The target is a LIM zinc-binding domain-containing protein.

Target sequence: MGLFSRKPSFCTICDKELTHKHKPKREWNIKGPLCGECHFEKQKEYYEGKVRQPCVECGKTQKITDLWEPRWQWDMEGLLCKPCFDKKEESHGKKKNFCSLCGGKMGLIRYNPKGKWKIDGQLCRKCWDEKKAELG

Starting minibinder: QSVAERIINLSPEQRAELVKNAKKISVKAAIFLAFIFEDDGEISTEVLERAVKYHSEVFKRALKKLNQ

Predicted starting complex, target first:
Amino acid sequence: MGLFSRKPSFCTICDKELTHKHKPKREWNIKGPLCGECHFEKQKEYYEGKVRQPCVECGKTQKITDLWEPRWQWDMEGLLCKPCFDKKEESHGKKKNFCSLCGGKMGLIRYNPKGKWKIDGQLCRKCWDEKKAELG
Amino acid sequence: QSVAERIINLSPEQRAELVKNAKKISVKAAIFLAFIFEDDGEISTEVLERAVKYHSEVFKRALKKLNQ
Repeated sequence: MGLFSRKPSFCTICDKELTHKHKPKREWNIKGPLCGECHFEKQKEYYEGKVRQPCVECGKTQKITDLWEPRWQWDMEGLLCKPCFDKKEESHGKKKNFCSLCGGKMGLIRYNPKGKWKIDGQLCRKCWDEKKAELG
Repeated sequence: QSVAERIINLSPEQRAELVKNAKKISVKAAIFLAFIFEDDGEISTEVLERAVKYHSEVFKRALKKLNQ
């Protein structure tokens, strides 16, 4: 008779007996309680399918799963659509072919700034020599 | 105390700071964390443990910065 003193409930999706009832969101159109696992999976499903964000460059709104994480070097605080990501990736590649100080096009010979100089990218011979003389 | 248990006990201000710290590591993870925090305050430890697993290293790192 102890079993009938507390009415059991079951997960609406997986039929697991519940110790804690999780209430589904109205948007999920699920009638009845969920276990924690099914609740999280529905949250994740909704997030991936319905949550949208604008591209930080062009403003086009897309699902999170269609947006790209910017590379850390780009110092961006938003997501990118694939066209803007590809554009940024190509632009970053071209930037490595130019001196970070003077903007001059560099061929095969390139110089890495010293860590203490805190300069991003690579330098031509002239700019490297100048910074060496200035900062050691 | 688990990562989920530490997060569930945070104040609203600390949760906002956690999202801010996470954003410096992964924008996608931060957006997901903010989404989870908007769930009408019915976040259970069980649900949060699974959410943490989805982005575990980002949330661990963001949480460490909260105490600095």

All structures and binding outcomes described here are computed predictions, not measurements.

What happens when the binder takes K28H, S44L and E46L together?

Result: The mutant ranks far worse than the starting design. Binder K28 originally hydrogen-bonds to the backbone of target L67, binder S44 hydrogen-bonds to target H22, and binder E46 rests against target G36. The mutant has no reliably predicted bound position. Lost hydrogen bonds are a plausible cause, but no single mutation can be blamed.

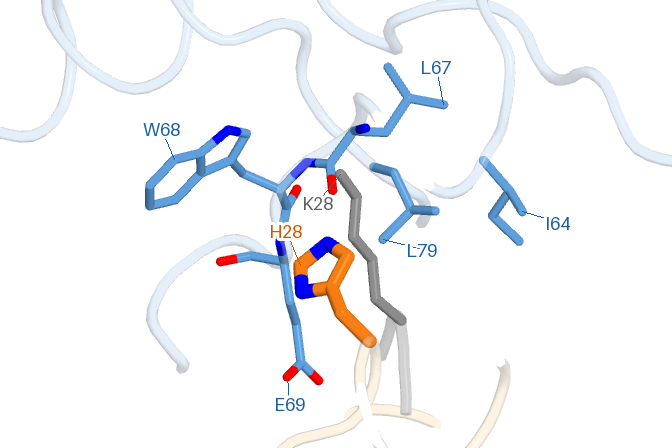
K28H, with the old side chain in gray, the new one in orange, and target I64, L67, W68, E69 and L79 in blue. Throughout, dashed lines are the polar contacts of just the one model drawn; some don't hold up in repeat predictions, and the text doesn't count them.

How does the starting design respond to F32N, D40I and Y54L?

Result: It ranks far lower. Binder F32 lies against target F40 and Y47, and binder Y54 meets target K44 and E48, while binder D40 only grazes target K25. No dependable complex emerges for the mutant, perhaps because two aromatic rings leave the interface at once.

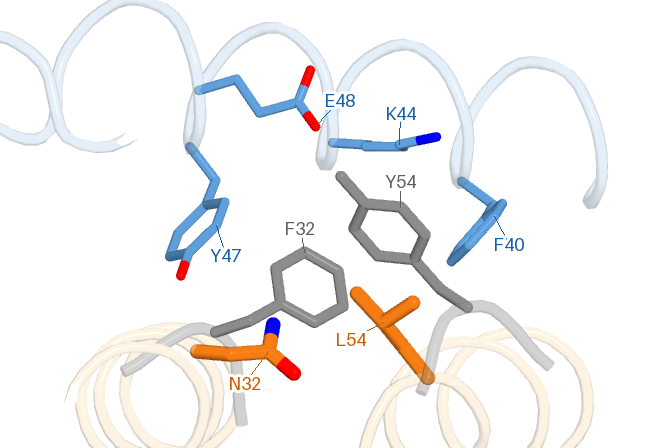
Y54L and F32N beside target F40, K44, Y47 and E48.

What does V47T do on its own?

Result: This mutant ranks worse. In the binder's fourth helix, V47 lightly brushes target H22, G36, H39, F40 and Q43. Threonine loses touch with G36 and H39, and binder A51 comes away from target F40. Since threonine is about the size of valine, its polar hydroxyl is the likely problem beside the target's rings.

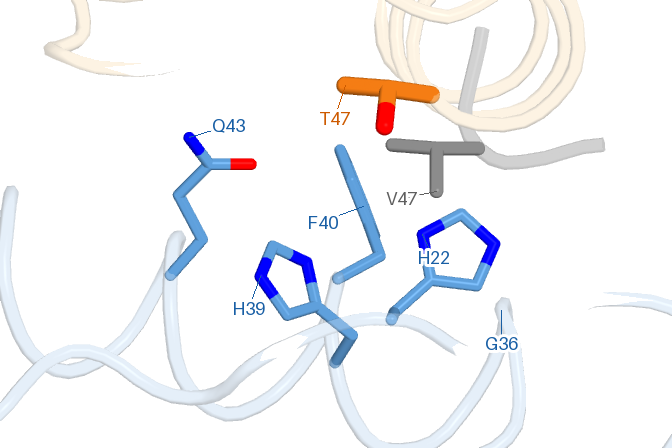
V47T among target H22, G36, H39, F40 and Q43.

What about R6Q, F32L and R50A?

Result: The ranking is about the same, so the starting sequence remains the working design. Binder position 6 has no lasting target contact either way. Binder L32 still meets target F40 and Y47, though the backbone hydrogen bond to Y47 goes, and binder A50 still meets target E37 and F40. A hydrophobic side chain without a ring may be enough at position 32.

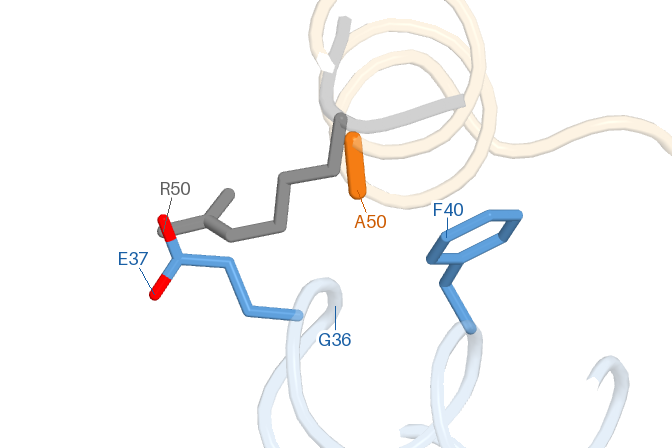
R50A next to target G36, E37 and F40.

Where do K28L, F35D and A51Y take the design?

Result: It ranks far lower. Leucine cannot make the side-chain hydrogen bond from binder K28 to target L67. Aspartate puts a charge where binder F35 lies against target Q43, Y46, Y47 and V51, and tyrosine adds bulk where binder A51 meets target F40. Any of these could explain why the mutant cannot be placed on the target with confidence.

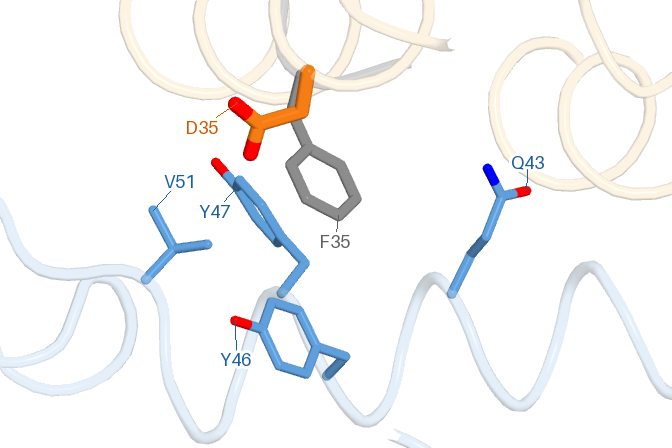
F35D, laid onto the earlier design's pose, with target Q43, Y46, Y47 and V51.

What if binder D39 becomes tryptophan, D39W?

Result: The mutant ranks about level and is not kept. Aspartate forms a salt bridge with target K25 and a hydrogen bond with target Q43. Tryptophan instead lies against both and reaches target W28 and H39, so broader packing may make up for the lost polar bonds.

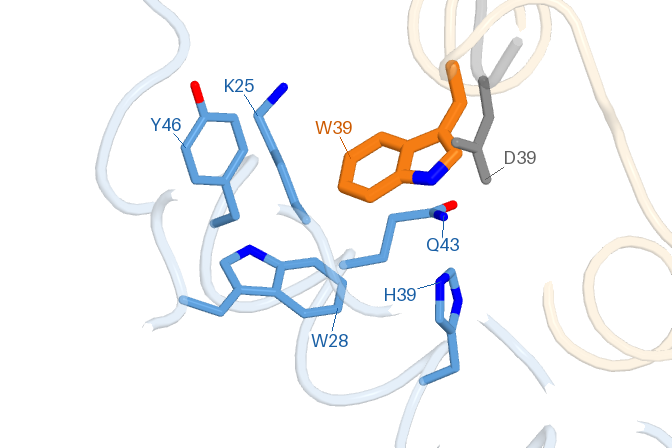
D39W with target K25, W28, H39, Q43 and Y46.

How does K23A, in the binder's second helix, fare?

Result: It ranks better and becomes the working design. The lysine only skims target E77, and alanine makes no stable contact. Elsewhere, binder K28 gains a hydrogen bond to the backbone of target I64 and settles against I64 and E69, while binder V27 leaves target E77. The same shifts appear in the unchanged ranking of R6Q, F32L and R50A, so they do not clearly explain the gain.

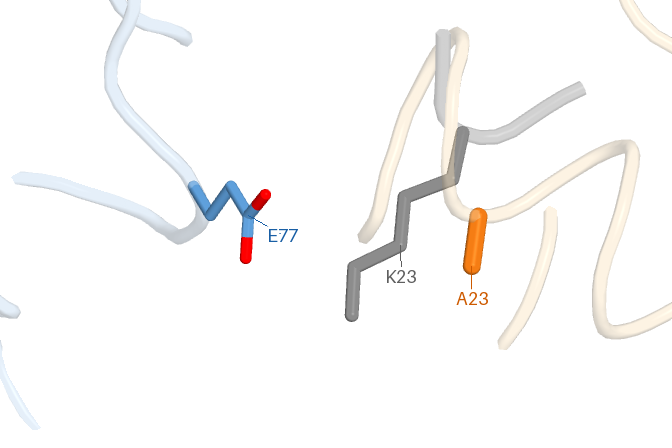
K23A near target E77.

What comes of adding I36F, T45D and R50K?

Result: The design ranks higher, and all three mutations carry forward. Binder F36 keeps isoleucine's contact with target Q43 and adds target F40. Binder K50 adds target G36 to the E37 and F40 that arginine reaches, while position 45 stays clear of the target. Binder V47 also closes in on target H39 and F40. Fuller packing around target F40 is a reasonable explanation, though the mutations are not tested separately.

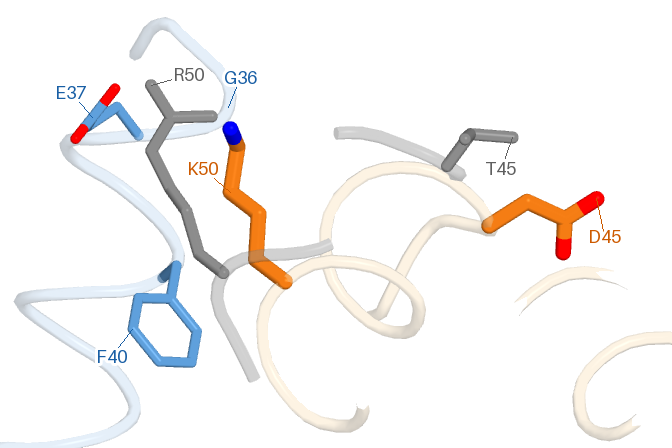
R50K and T45D, shown with target G36, E37 and F40.

What is the effect of E13S, E49K and K60E?

Result: This mutant ranks better and takes over as the working design. None of these binder positions holds a target contact before or after, and the only addition is binder V47 against target G36. The contacts leave the gain largely unexplained, although the altered charge distribution might matter.

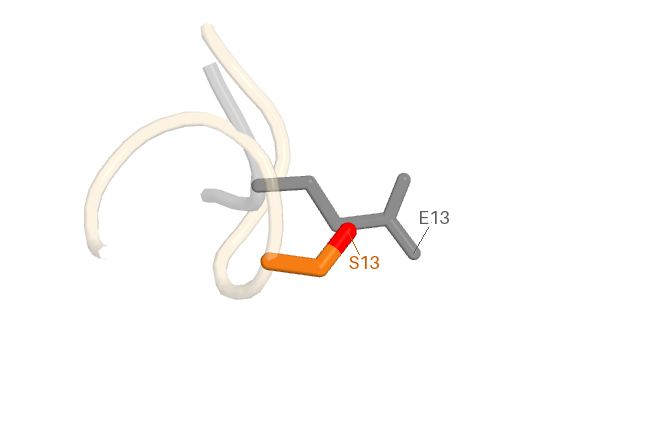
E13S, with no target residue close enough to be drawn.

How do S44T, E46S and K50A compare with that design?

Result: They rank far worse. In the working design, binder S44 and E46 both hydrogen-bond to target H22, and binder K50 forms a salt bridge with target E37. All these bonds vanish, leaving T44 resting on target H22 and A50 on target F40. Alanine at binder position 50 is tolerated in an earlier mutant, so the cost may lie in the H22 bonds or in the combined loss.

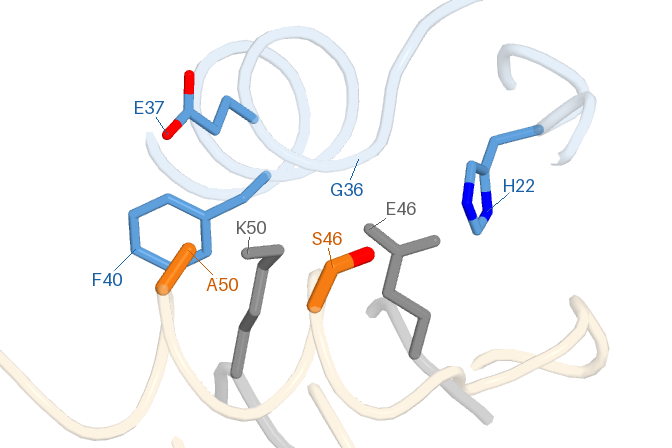
K50A and E46S beside target H22, G36, E37 and F40.

And D39G, K50R and A51V?

Result: The mutant ranks far lower. Glycine gives up binder D39's bonds to target K25 and Q43 without the packing that tryptophan offers, and it may loosen the helix. Binder R50 lacks lysine's salt bridge to target E37. Binder V51 does reach target F40, but binder V47 withdraws from target G36 and H39. The share of each mutation is unknown.

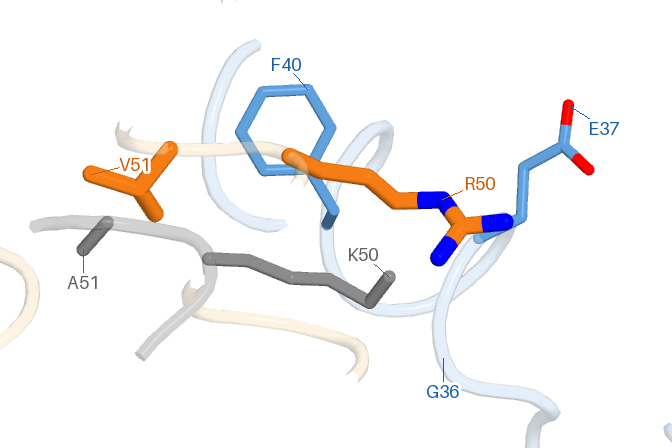
K50R and A51V with target G36, E37 and F40.

What does I31Y do in the binder's third helix?

Result: The ranking hardly moves, and isoleucine stays. In the working design binder I31 rests on target Q53, whereas tyrosine also reaches target Y47, I64 and L79. There appears to be room for a ring here, but touching more of the target brings no clear predicted benefit.

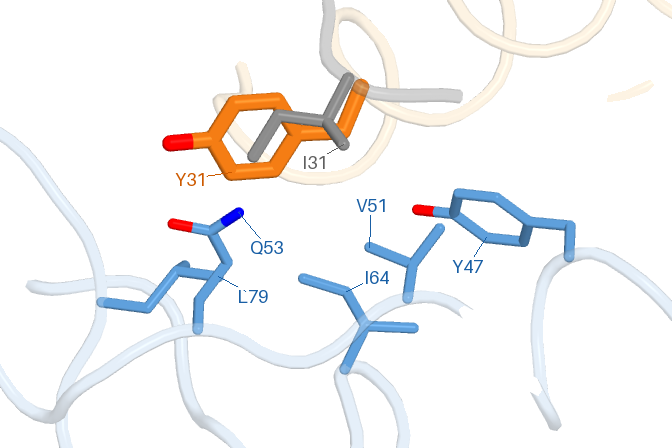
I31Y among target Y47, V51, Q53, I64 and L79.

What happens with F35M, K50W and Y54D?

Result: This combination ranks far worse. It removes binder F35's ring from target Y46, Y47 and V51, binder K50's charge from target E37, and binder Y54's ring from target F40 and K44. The predicted complex is too uncertain to show new contacts or which loss matters most.

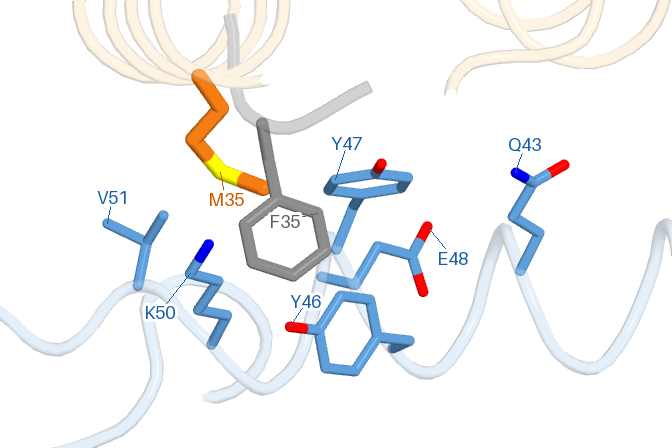
F35M beside target Q43, Y46, Y47 and V51.

How does the single mutation I43F fare?

Result: It ranks far lower. Binder I43 sits in a loop against target Q43. Phenylalanine keeps that contact and adds target H39, but binder D39 loses its hydrogen bond to target Q43 and binder V47 leaves target G36. The larger ring probably crowds its neighbours out of place.

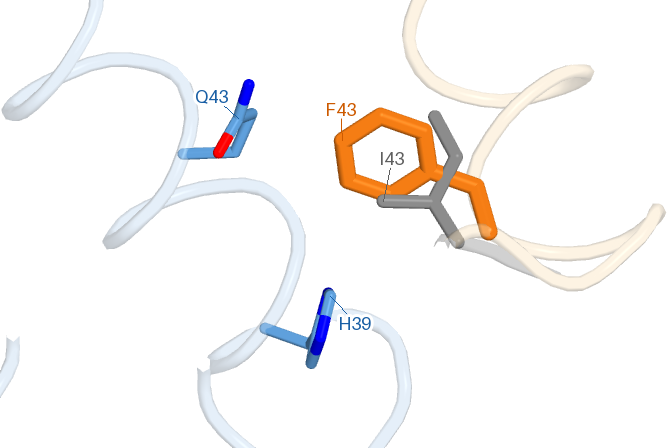
I43F next to target H39 and Q43.

What about A34E, F36Q and A51F?

Result: The mutant ranks far below the working design. Binder A34 has no regular target partner, F36 lies against target F40 and Q43, and binder A51 just grazes target F40. With no trustworthy bound structure, the cause is uncertain, but a polar residue at position 36 and bulk at 51 could both disturb the packing around target F40.

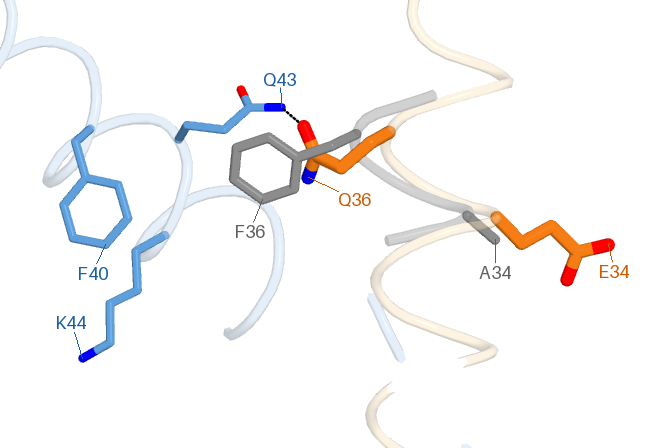
F36Q and A34E with target F40, Q43 and K44.

What do F36L, E42R and K50M do together?

Result: They rank far worse. Binder L36 no longer reaches target F40 and only brushes Q43. E42R breaks a salt bridge with target K25 by reversing the binder's charge. Binder M50 still lies along target G36, E37 and F40 but cannot pair with E37's charge. Thinner packing and lost salt bridges may both contribute.

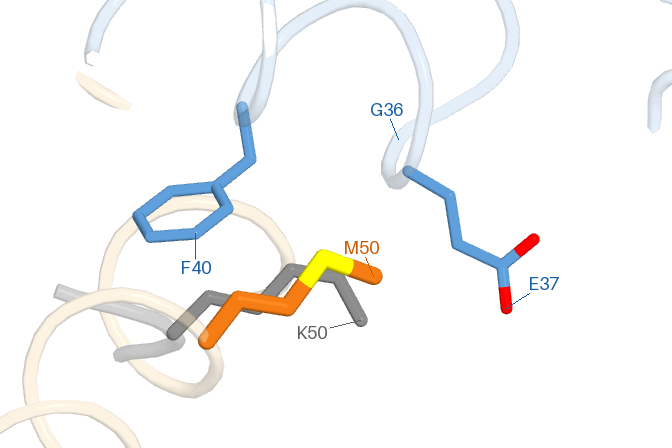
K50M beside target G36, E37 and F40.

The best design carries E13S, K23A, I36F, T45D, E49K, R50K and K60E. It ranks far better than the start, and its interface is predicted with confidence.

Final sequence: QSVAERIINLSPSQRAELVKNAAKISVKAAIFLAFFFEDDGEISDEVLKKAVKYHSEVFERALKKLNQ

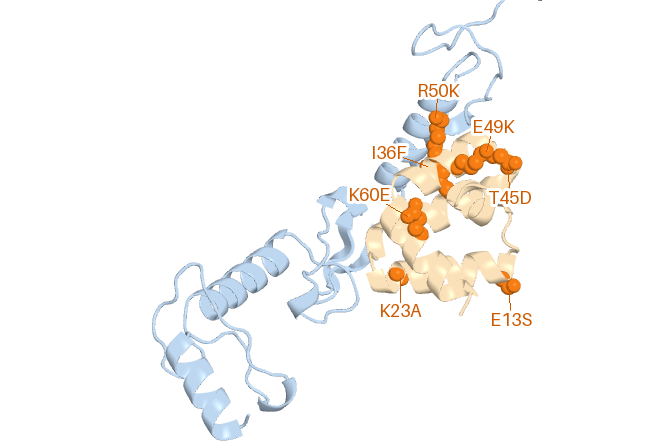
The final complex, with the target in pale blue, the binder in pale orange, and side chains that differ from the start as orange spheres.

The predictions favor a binder that lays a hydrophobic face along the target helix bearing F40, Y46 and Y47. Binder F32, F35, F36, V47 and Y54 supply that face. Rings appear preferred at positions 35, 36 and 54, though the evidence comes from combined mutations, while leucine seems acceptable at 32 and tyrosine at 31.

Around that face, the favored design has matched polar partners. Binder S26 and K28 hydrogen-bond to the target's I64 to E69 stretch, acidic D39 and E42 pair with target K25, binder S44 and E46 hydrogen-bond to target H22, and binder K50 pairs with target E37. Tryptophan can stand in at binder position 39.

The clearest things to avoid in the binder are a polar threonine at 47 and a bulky phenylalanine at 43. The predictions also disfavor combinations that enlarge A51, replace interface rings with polar side chains, or strip several polar bonds at once.